A minibinder against an ArsC/Spx/MgsR family protein

The starting design is a 63-residue minibinder that rests two helices against an ArsC/Spx/MgsR family protein from Saccharicrinis aurantiacus. All structures and effects on binding described here are computational predictions, not measurements.

Target sequence, possibly one domain of the protein: MKVIFFEKPGCINNTKQKALLAEHNVEVEAKSLLTEQWTKESLRPFFGNLPINKWFNSTAPSIKNGNIKPSDFDEESAIEVMLKEPLLIRRPLMIIDGHRVCGFDHPKVQKLINNIDTSELLVCPQQNNKCD

Starting design: NHLSPSSRRRRRMRNMMIEELEDEIDEIYLMLRALGPGGDPEMKAMLNRRLAMLMAMMRRLAQ

Folding the sequences together gives this model.
Amino acid sequence: MKVIFFEKPGCINNTKQKALLAEHNVEVEAKSLLTEQWTKESLRPFFGNLPINKWFNSTAPSIKNGNIKPSDFDEESAIEVMLKEPLLIRRPLMIIDGHRVCGFDHPKVQKLINNIDTSELLVCPQQNNKCD
Amino acid sequence: NHLSPSSRRRRRMRNMMIEELEDEIDEIYLMLRALGPGGDPEMKAMLNRRLAMLMAMMRRLAQ
């Protein structure tokens, strides 16, 4: 299974996350979130129905120094400021089976590392429950 | 918290050092972005060398 993973190069958490995905047989195509040529159209779908404050990277310099407060933004202005300063974007952004998601805690991401109960569908009716 | 007091102290020290390095890395990313595609190549090279050094320090701390 292959996913696209938008990272901050050198981020320890993103490095650990990619390693965990690889450990579960997920092929990761990593891209730099910082150099991706984002547009309003390409970025917005990653956030889905998340509240706007959950779109932001709380450790970004502009947030830590108080220059930017996520609560001051609406949907359009949040995207515009993120296009100008991609460090503001909450990481990772991922594409999984064509679905754009934000955050490693997203259910589609957690399913890849078996943190979501997949037995709901009774995947293997045979005595051997190994469904590779 | 199931760690001993000395283990908790060592973990906090490492986390503080990691946070300081990540702040410096982010400042370099901001400087590189401000320079843009037409920015001074010598300044970019210096910033990228510093970035590589900081990333190497981060990898050592993550071990």

Target residues are always marked as such; all others belong to the binder. On the first helix, Asp23 and Asp26 form salt bridges with target Lys64 and Lys8, respectively. Ile18 meets target Ile12, Tyr29 lies against target Lys8 and Leu34, Leu30 sits among target Pro61, Glu85 and Leu87, and Arg33 reaches the backbone of target Leu83 and Lys84. On the second helix, Met55 covers target Pro9 and Gly10, while Met58 and Ala62 touch target Ile12.

Each trial modifies the baseline, meaning the best design so far, and is compared with it. Substitutions carry forward only when the variant becomes the new baseline.

Trial 1 changes Asp26 to Gly. The aspartate pairs with target Lys8 and rests against target Pro61 and Leu87. Should this variant bind worse than the baseline?

Result: Yes, it is predicted to bind far worse, and it cannot be placed reliably on the target. Glycine offers neither charge nor side-chain packing and tends to loosen helices, any of which could contribute.

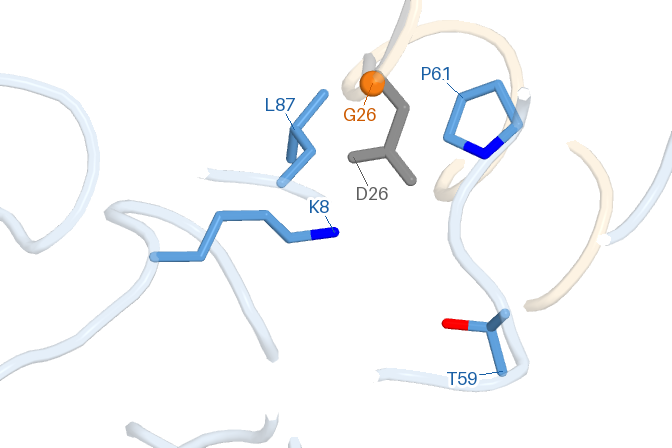
Asp26 to Gly, overlaid on the baseline pose, with the old side chain in gray, the new residue in orange, and target Lys8, Thr59, Pro61 and Leu87 in blue. In every panel, a dashed line is a polar contact in that particular model; some don't hold up in repeat predictions, and the text doesn't count them.

Trial 2 changes Asn15 to Asp and Met55 to Gln. Asn15 has no lasting target contact, while Met55 covers target Pro9 and Gly10. What does the pair do to affinity?

Result: It lowers predicted affinity sharply and leaves the binding position uncertain. A polar amide may suit the proline surface poorly, but the two effects cannot be separated.

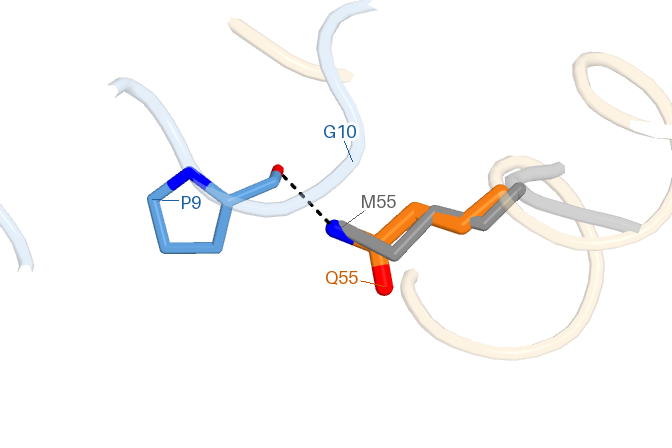
Met55 to Gln beside target Pro9 and Gly10.

Trial 3 changes Leu30 to Gln. The leucine nestles among target Pro61, Glu85 and Leu87. Is this a downgrade?

Result: Yes, a large predicted downgrade, with no dependable bound arrangement. The target's proline and leucine probably need a hydrophobic partner, and burying an amide there would cost its hydrogen bonds to water.

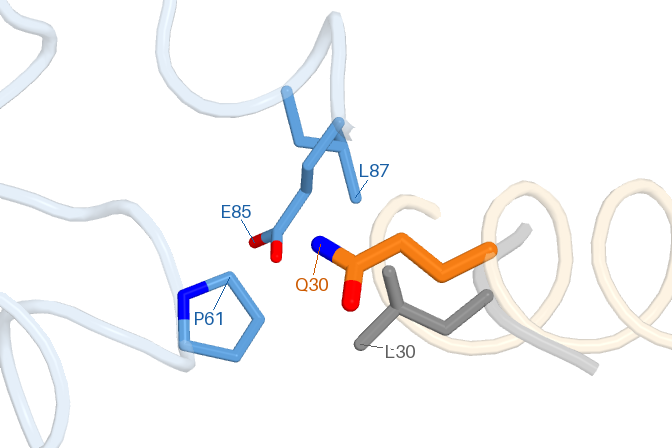
Leu30 to Gln, overlaid on the baseline pose, with target Pro61, Glu85 and Leu87.

Trial 4 changes Glu27 to Trp, Tyr29 to Leu and Met55 to Ala. Glu27 grazes target Pro61. Tyr29 contacts target Lys8 and Leu34 and hydrogen bonds to the backbone of target Pro9, and Met55 covers target Pro9 and Gly10. Should binding suffer?

Result: Yes, modelled binding is far worse, and no clear pose emerges. Losing the tyrosine's ring and hydroxyl is a plausible cause, but so are added bulk at position 27 and reduced packing at 55.

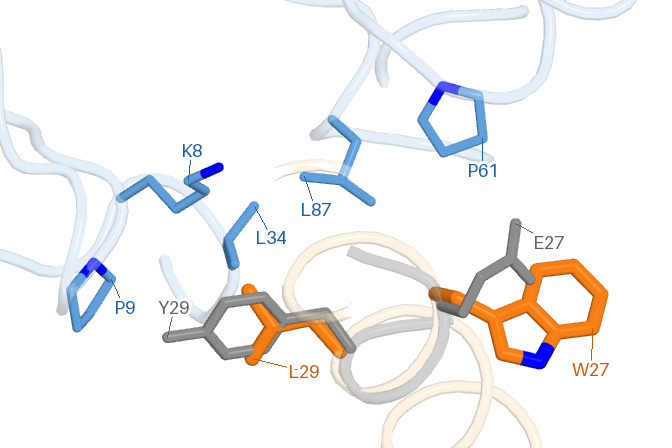
Tyr29 to Leu and Glu27 to Trp, overlaid on the baseline pose, with target Lys8, Pro9, Leu34 and Pro61.

Trial 5 changes Asp23 to Val and Asp26 to Ser, replacing the salt-bridge partners of target Lys64 and Lys8. What happens to affinity?

Result: Predicted affinity falls steeply, and the binder's placement is unreliable. Neither replacement can balance a lysine's charge, which likely matters, although Asp23's own share is unknown.

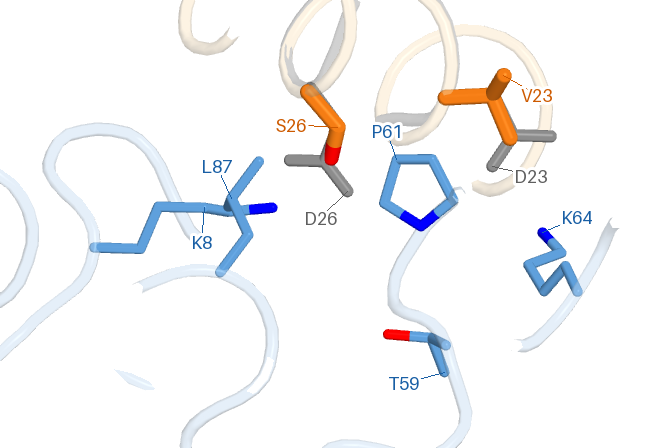
Asp26 to Ser and Asp23 to Val, overlaid on the baseline pose, with target Lys8, Pro61, Lys64 and Leu87.

Trial 6 changes Leu3 to Met and Glu27 to Leu. Leu3 lies in a loop without a regular target partner, and Glu27 only brushes target Pro61. Is this a step down?

Result: No, it is a predicted upgrade and becomes the baseline. Neither new residue contacts the target consistently, and Ile18 loses touch with target Ile12, so the contacts do not explain the gain.

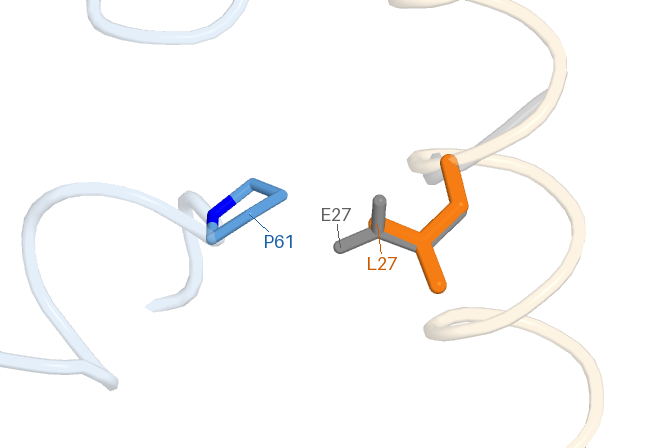
Glu27 to Leu near target Pro61.

Trial 7 changes Asp23 to Glu, Arg33 to His and Met55 to Gln. Asp23 pairs with target Lys64, and Met55 covers target Pro9 and Gly10. In this baseline, Arg33 hydrogen bonds to the backbone of target Leu34, Leu83 and Lys84 and leans on target Pro86. Should this variant bind worse?

Result: Yes, it is expected to bind far worse. Glu23 keeps the salt bridge, and Gln55 trades packing for a hydrogen bond to the backbone of target Pro9. His33 rests on target Lys84 and Pro86 but keeps only the backbone bond to target Lys84. The losses at 33 and 55 are both suspects.

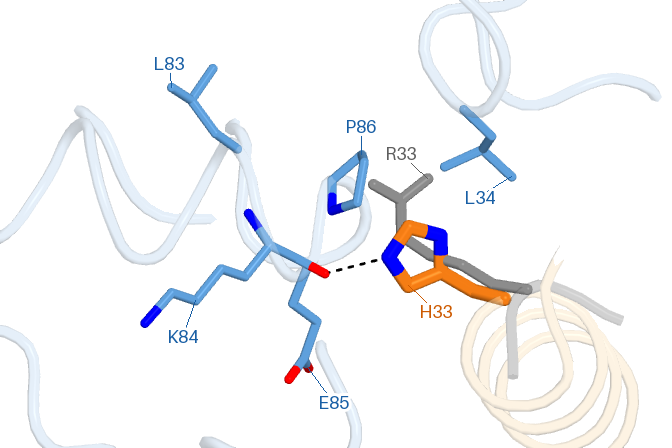
Arg33 to His with target Leu34, Leu83, Lys84 and Pro86.

Trial 8 changes only Met55 to Asn, over target Pro9 and Gly10. What does that do to affinity?

Result: It greatly lowers computed affinity. Asn55 hardly reaches either residue, Ala62 loses target Ile12, and Arg14 comes close to the likewise positive target Lys16. A short polar side chain apparently seats the second helix poorly on this loop.

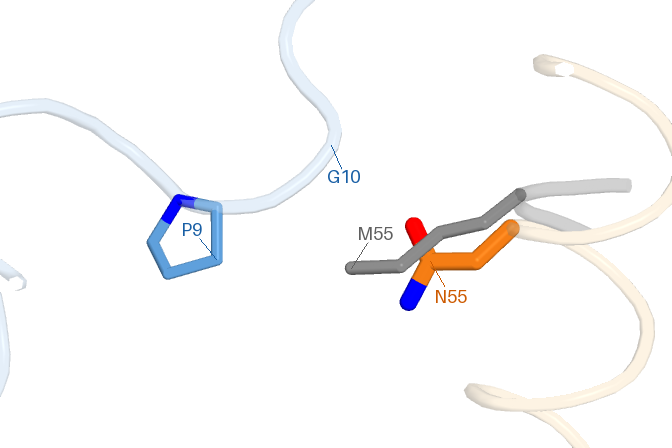
Met55 to Asn beside target Pro9 and Gly10.

Trial 9 changes Met55 to Ile, at the same contact with target Pro9 and Gly10. Should it count as a downgrade?

Result: No, it is a modelled upgrade and becomes the baseline. Ile55 keeps both contacts. Elsewhere, Ile18 regains target Ile12, Glu22 hydrogen bonds to that residue's backbone, and Ile25 meets target Gly10. Isoleucine is hydrophobic but less flexible than methionine, and may settle both helices against the loop.

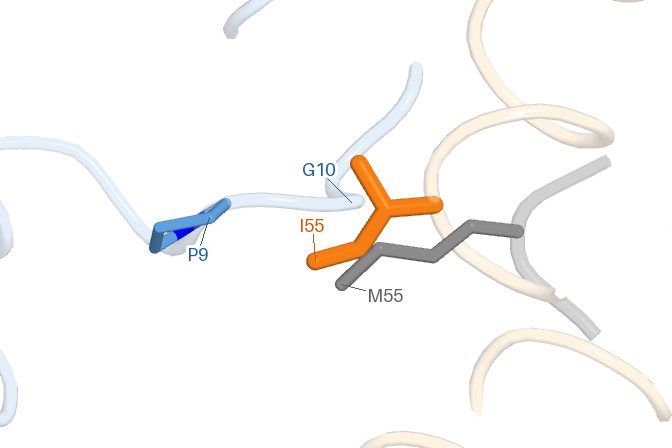
Met55 to Ile beside target Pro9 and Gly10.

Trial 10 changes Met58 to Lys. In this baseline, the methionine rests on target Gly10. Should the variant bind worse?

Result: Yes, far worse by prediction, with no trustworthy pose. A long, positively charged side chain is probably hard to accommodate against this uncharged stretch of loop.

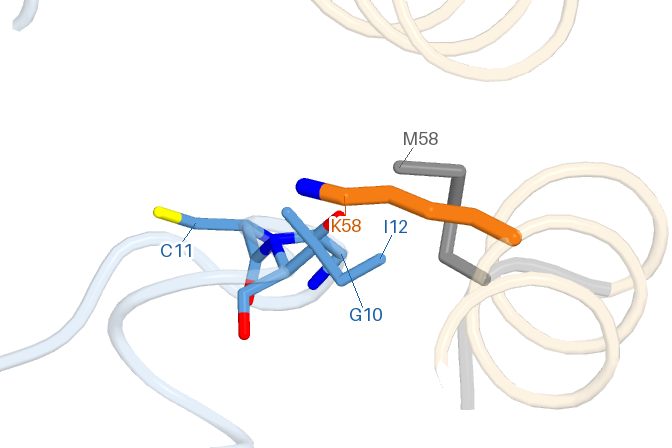
Met58 to Lys, overlaid on the baseline pose, with target Gly10, Cys11 and Ile12.

Trial 11 changes Arg33 to Trp. The arginine currently hydrogen bonds to the backbone of target Leu83 and Lys84 and touches target Pro86. How does affinity respond?

Result: Predicted affinity drops sharply. Trp33 lies against target Lys84 and Pro86 and keeps the bond to target Lys84, but loses the one to target Leu83, as histidine does. Arginine's ability to reach several backbone oxygens seems more valuable than a ring's packing.

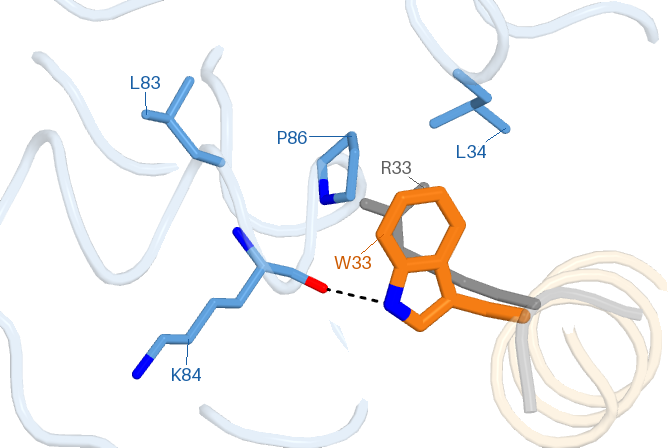
Arg33 to Trp with target Leu34, Leu83, Lys84 and Pro86.

Trial 12 changes Tyr29 to Phe, Ile55 to Trp and Leu61 to Gln. Tyr29 contacts target Lys8 and Leu34 and bonds to the backbone of target Pro9. Ile55 covers target Pro9 and Gly10, and Leu61 skims target Ile12. Is this a downgrade?

Result: Yes, a large computed downgrade, and the bound arrangement is unclear. Phenylalanine lacks the hydrogen-bonding hydroxyl and tryptophan may crowd the loop, but neither effect is isolated.

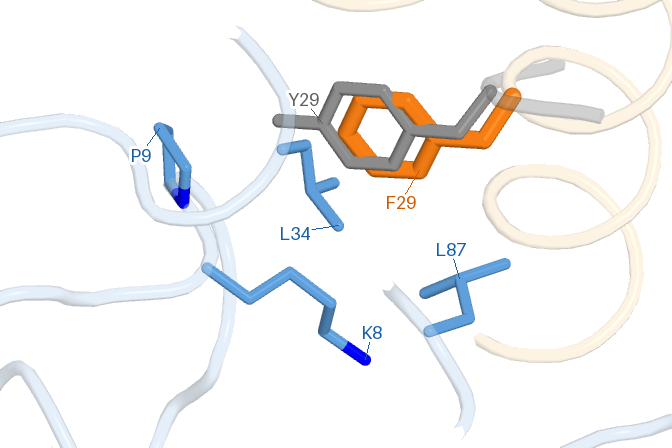
Tyr29 to Phe, overlaid on the baseline pose, with target Lys8, Pro9 and Leu34.

Trial 13 changes Arg12 to Ile, Ile18 to Leu and Ile55 to Asn. Arg12 has no persistent target contact, Ile18 touches target Ile12, and Ile55 covers target Pro9 and Gly10. Should binding weaken?

Result: Yes, predicted binding is far weaker, without a reliable placement. Asn55 is the leading suspect given trial 8, though the other substitutions may contribute.

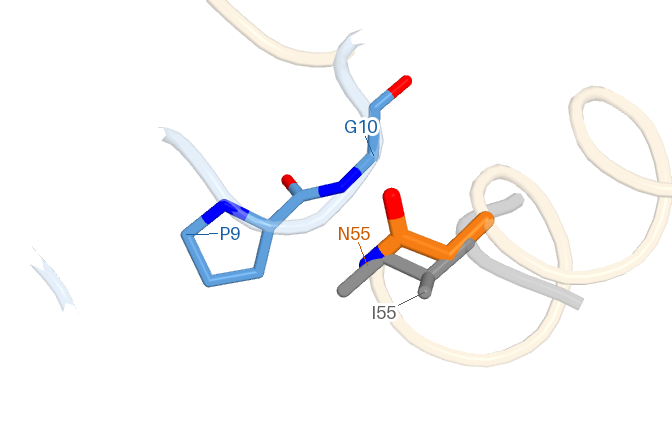
Ile55 to Asn, overlaid on the baseline pose, with target Pro9 and Gly10.

Trial 14 changes Glu22 to Lys on the first helix. The glutamate hydrogen bonds to the backbone of target Ile12. What does reversing its charge do to affinity?

Result: It lowers modelled affinity greatly and leaves the pose in doubt. A carboxylate can accept a hydrogen bond from a backbone NH and lysine's side chain cannot, which probably costs the binder an anchor.

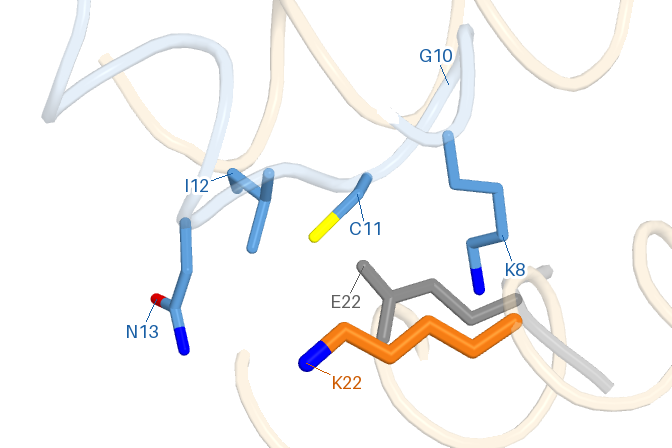
Glu22 to Lys, overlaid on the baseline pose, with target Lys8, Gly10, Cys11 and Ile12.

Trial 15 changes Ile25 to Ser, Asp26 to Trp and Ile55 to Tyr. Ile25 touches target Gly10, Asp26 pairs with target Lys8, and Ile55 covers target Pro9 and Gly10. Is this a step down?

Result: Yes, a large predicted step down, with no convincing complex. The salt bridge cannot form and two large rings need room, so several causes are possible.

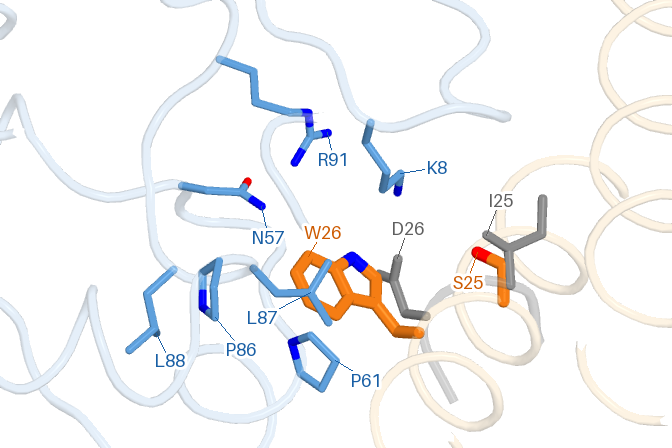
Asp26 to Trp and Ile25 to Ser, overlaid on the baseline pose, with target Lys8, Pro61 and Leu87.

Trial 16 changes Glu22 to Gln, putting a similarly sized amide at the backbone contact with target Ile12. Should this variant bind worse?

Result: Yes, it is expected to bind far worse, and its position is uncertain. Glutamine can still accept hydrogen bonds, so this and trial 14 suggest that the negative charge itself matters.

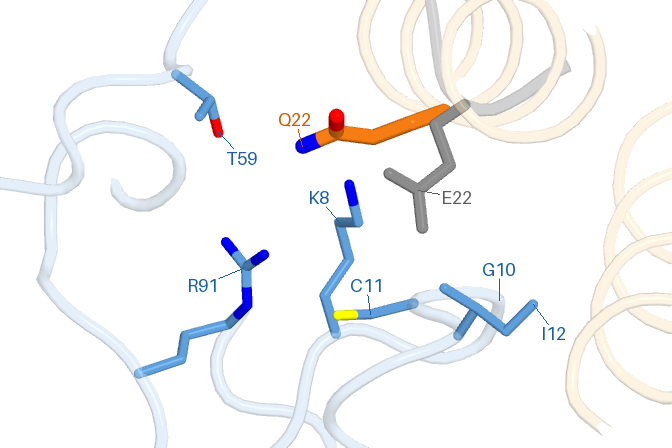
Glu22 to Gln, overlaid on the baseline pose, with target Lys8, Cys11, Ile12 and Arg91.

Trial 17 changes Met3 to Leu, Leu35 to Met and Met58 to Lys. Only Met58 has a consistent contact, with target Gly10. What happens to affinity?

Result: Computed affinity falls steeply, with no dependable pose. Lys58 alone has a similar effect in trial 10, so it likely suffices here.

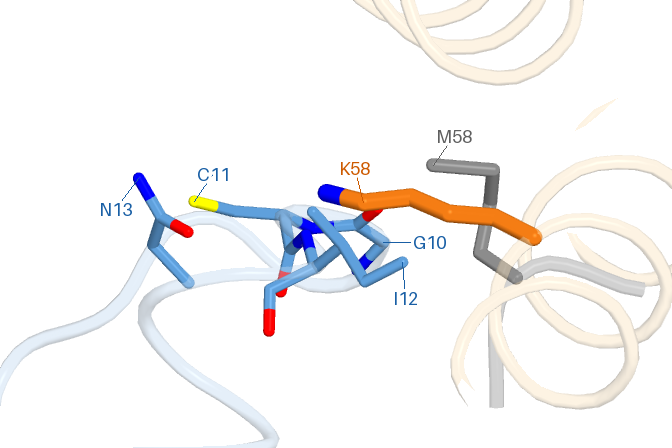
Met58 to Lys, overlaid on the baseline pose, with target Gly10, Cys11, Ile12 and Asn13.

Trial 18 changes only Asp26 to Trp. The aspartate pairs with target Lys8 beside target Pro61 and Leu87. Is this a downgrade?

Result: Yes, a large predicted downgrade, and the binder cannot be positioned with confidence. Since tiny glycine and bulky tryptophan both fare badly, the missing carboxylate is the simplest shared explanation.

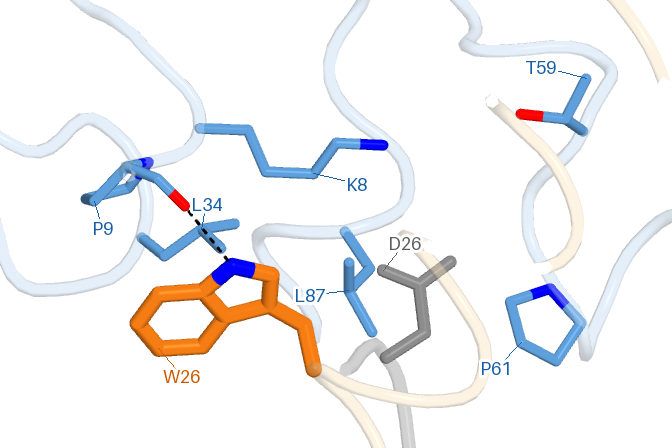
Asp26 to Trp with target Lys8, Pro61 and Leu87.

Trial 19 changes Arg9 to Glu, Ile25 to Glu and Met58 to Ala. Arg9 has no regular target partner, while Ile25 and Met58 both rest on target Gly10. Should this variant bind worse?

Result: No, it is predicted to bind better and becomes the baseline. Ala58 and Glu22 now fit against target Ile12, Glu25 only grazes target Gly10, and Glu9 makes no lasting contact. Ile55 loses target Pro9, and Ala62 loses a contact with target Thr15. A small residue at 58 may let the loop sit closer, and added negative charge may suit the target's lysines, but no single substitution can take the credit.

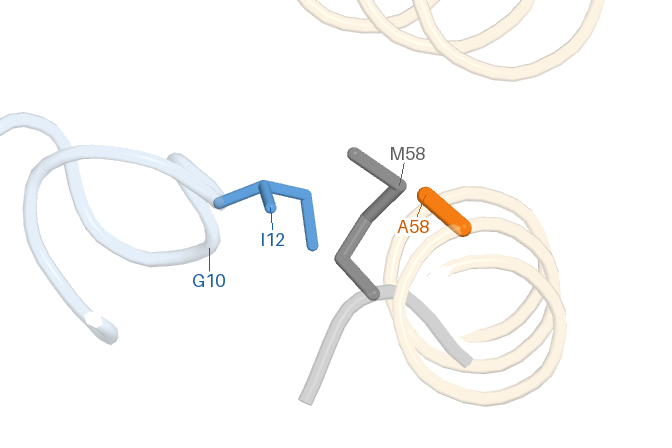
Met58 to Ala beside target Gly10 and Ile12.

This variant is the best overall, with a confidently modelled interface and far better predicted binding than the start. It carries Leu3 to Met, Arg9 to Glu, Ile25 to Glu, Glu27 to Leu, Met55 to Ile and Met58 to Ala, and its Leu27 now rests on target Pro61.

Final design: NHMSPSSRERRRMRNMMIEELEDEEDLIYLMLRALGPGGDPEMKAMLNRRLAMLIAMARRLAQ

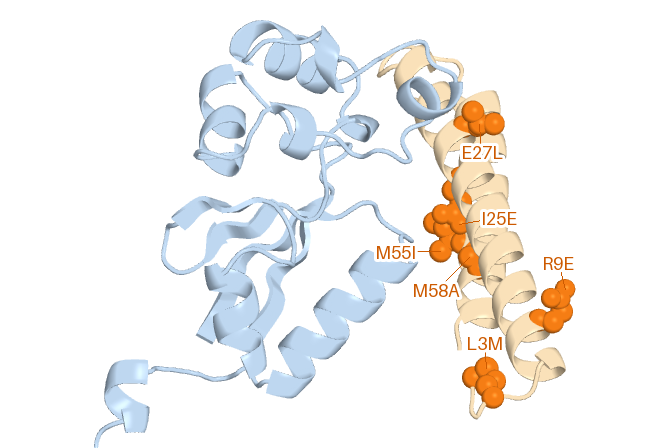
The final complex, with the target in pale blue, the binder in pale orange, and side chains that differ from the start as orange spheres.

Against this target, the predictions favor a first helix with Glu22 at the backbone of target Ile12, Asp26 paired with target Lys8, hydrophobic Leu30 against target Pro61 and Leu87, and Arg33 making several backbone hydrogen bonds. Single substitutions support each of these. Asp23, paired with target Lys64, and Tyr29, bonded to the backbone of target Pro9, also look worth keeping, although they are changed only in combinations.

On the second helix, the predictions favor modestly sized nonpolar side chains facing the target loop from Pro9 to Ile12: isoleucine at 55 and, less certainly, alanine at 58. They argue against removing the negative charge at 22 or 26, putting a polar amide at 30 or 55, replacing Arg33 with an aromatic ring, or placing lysine at 58.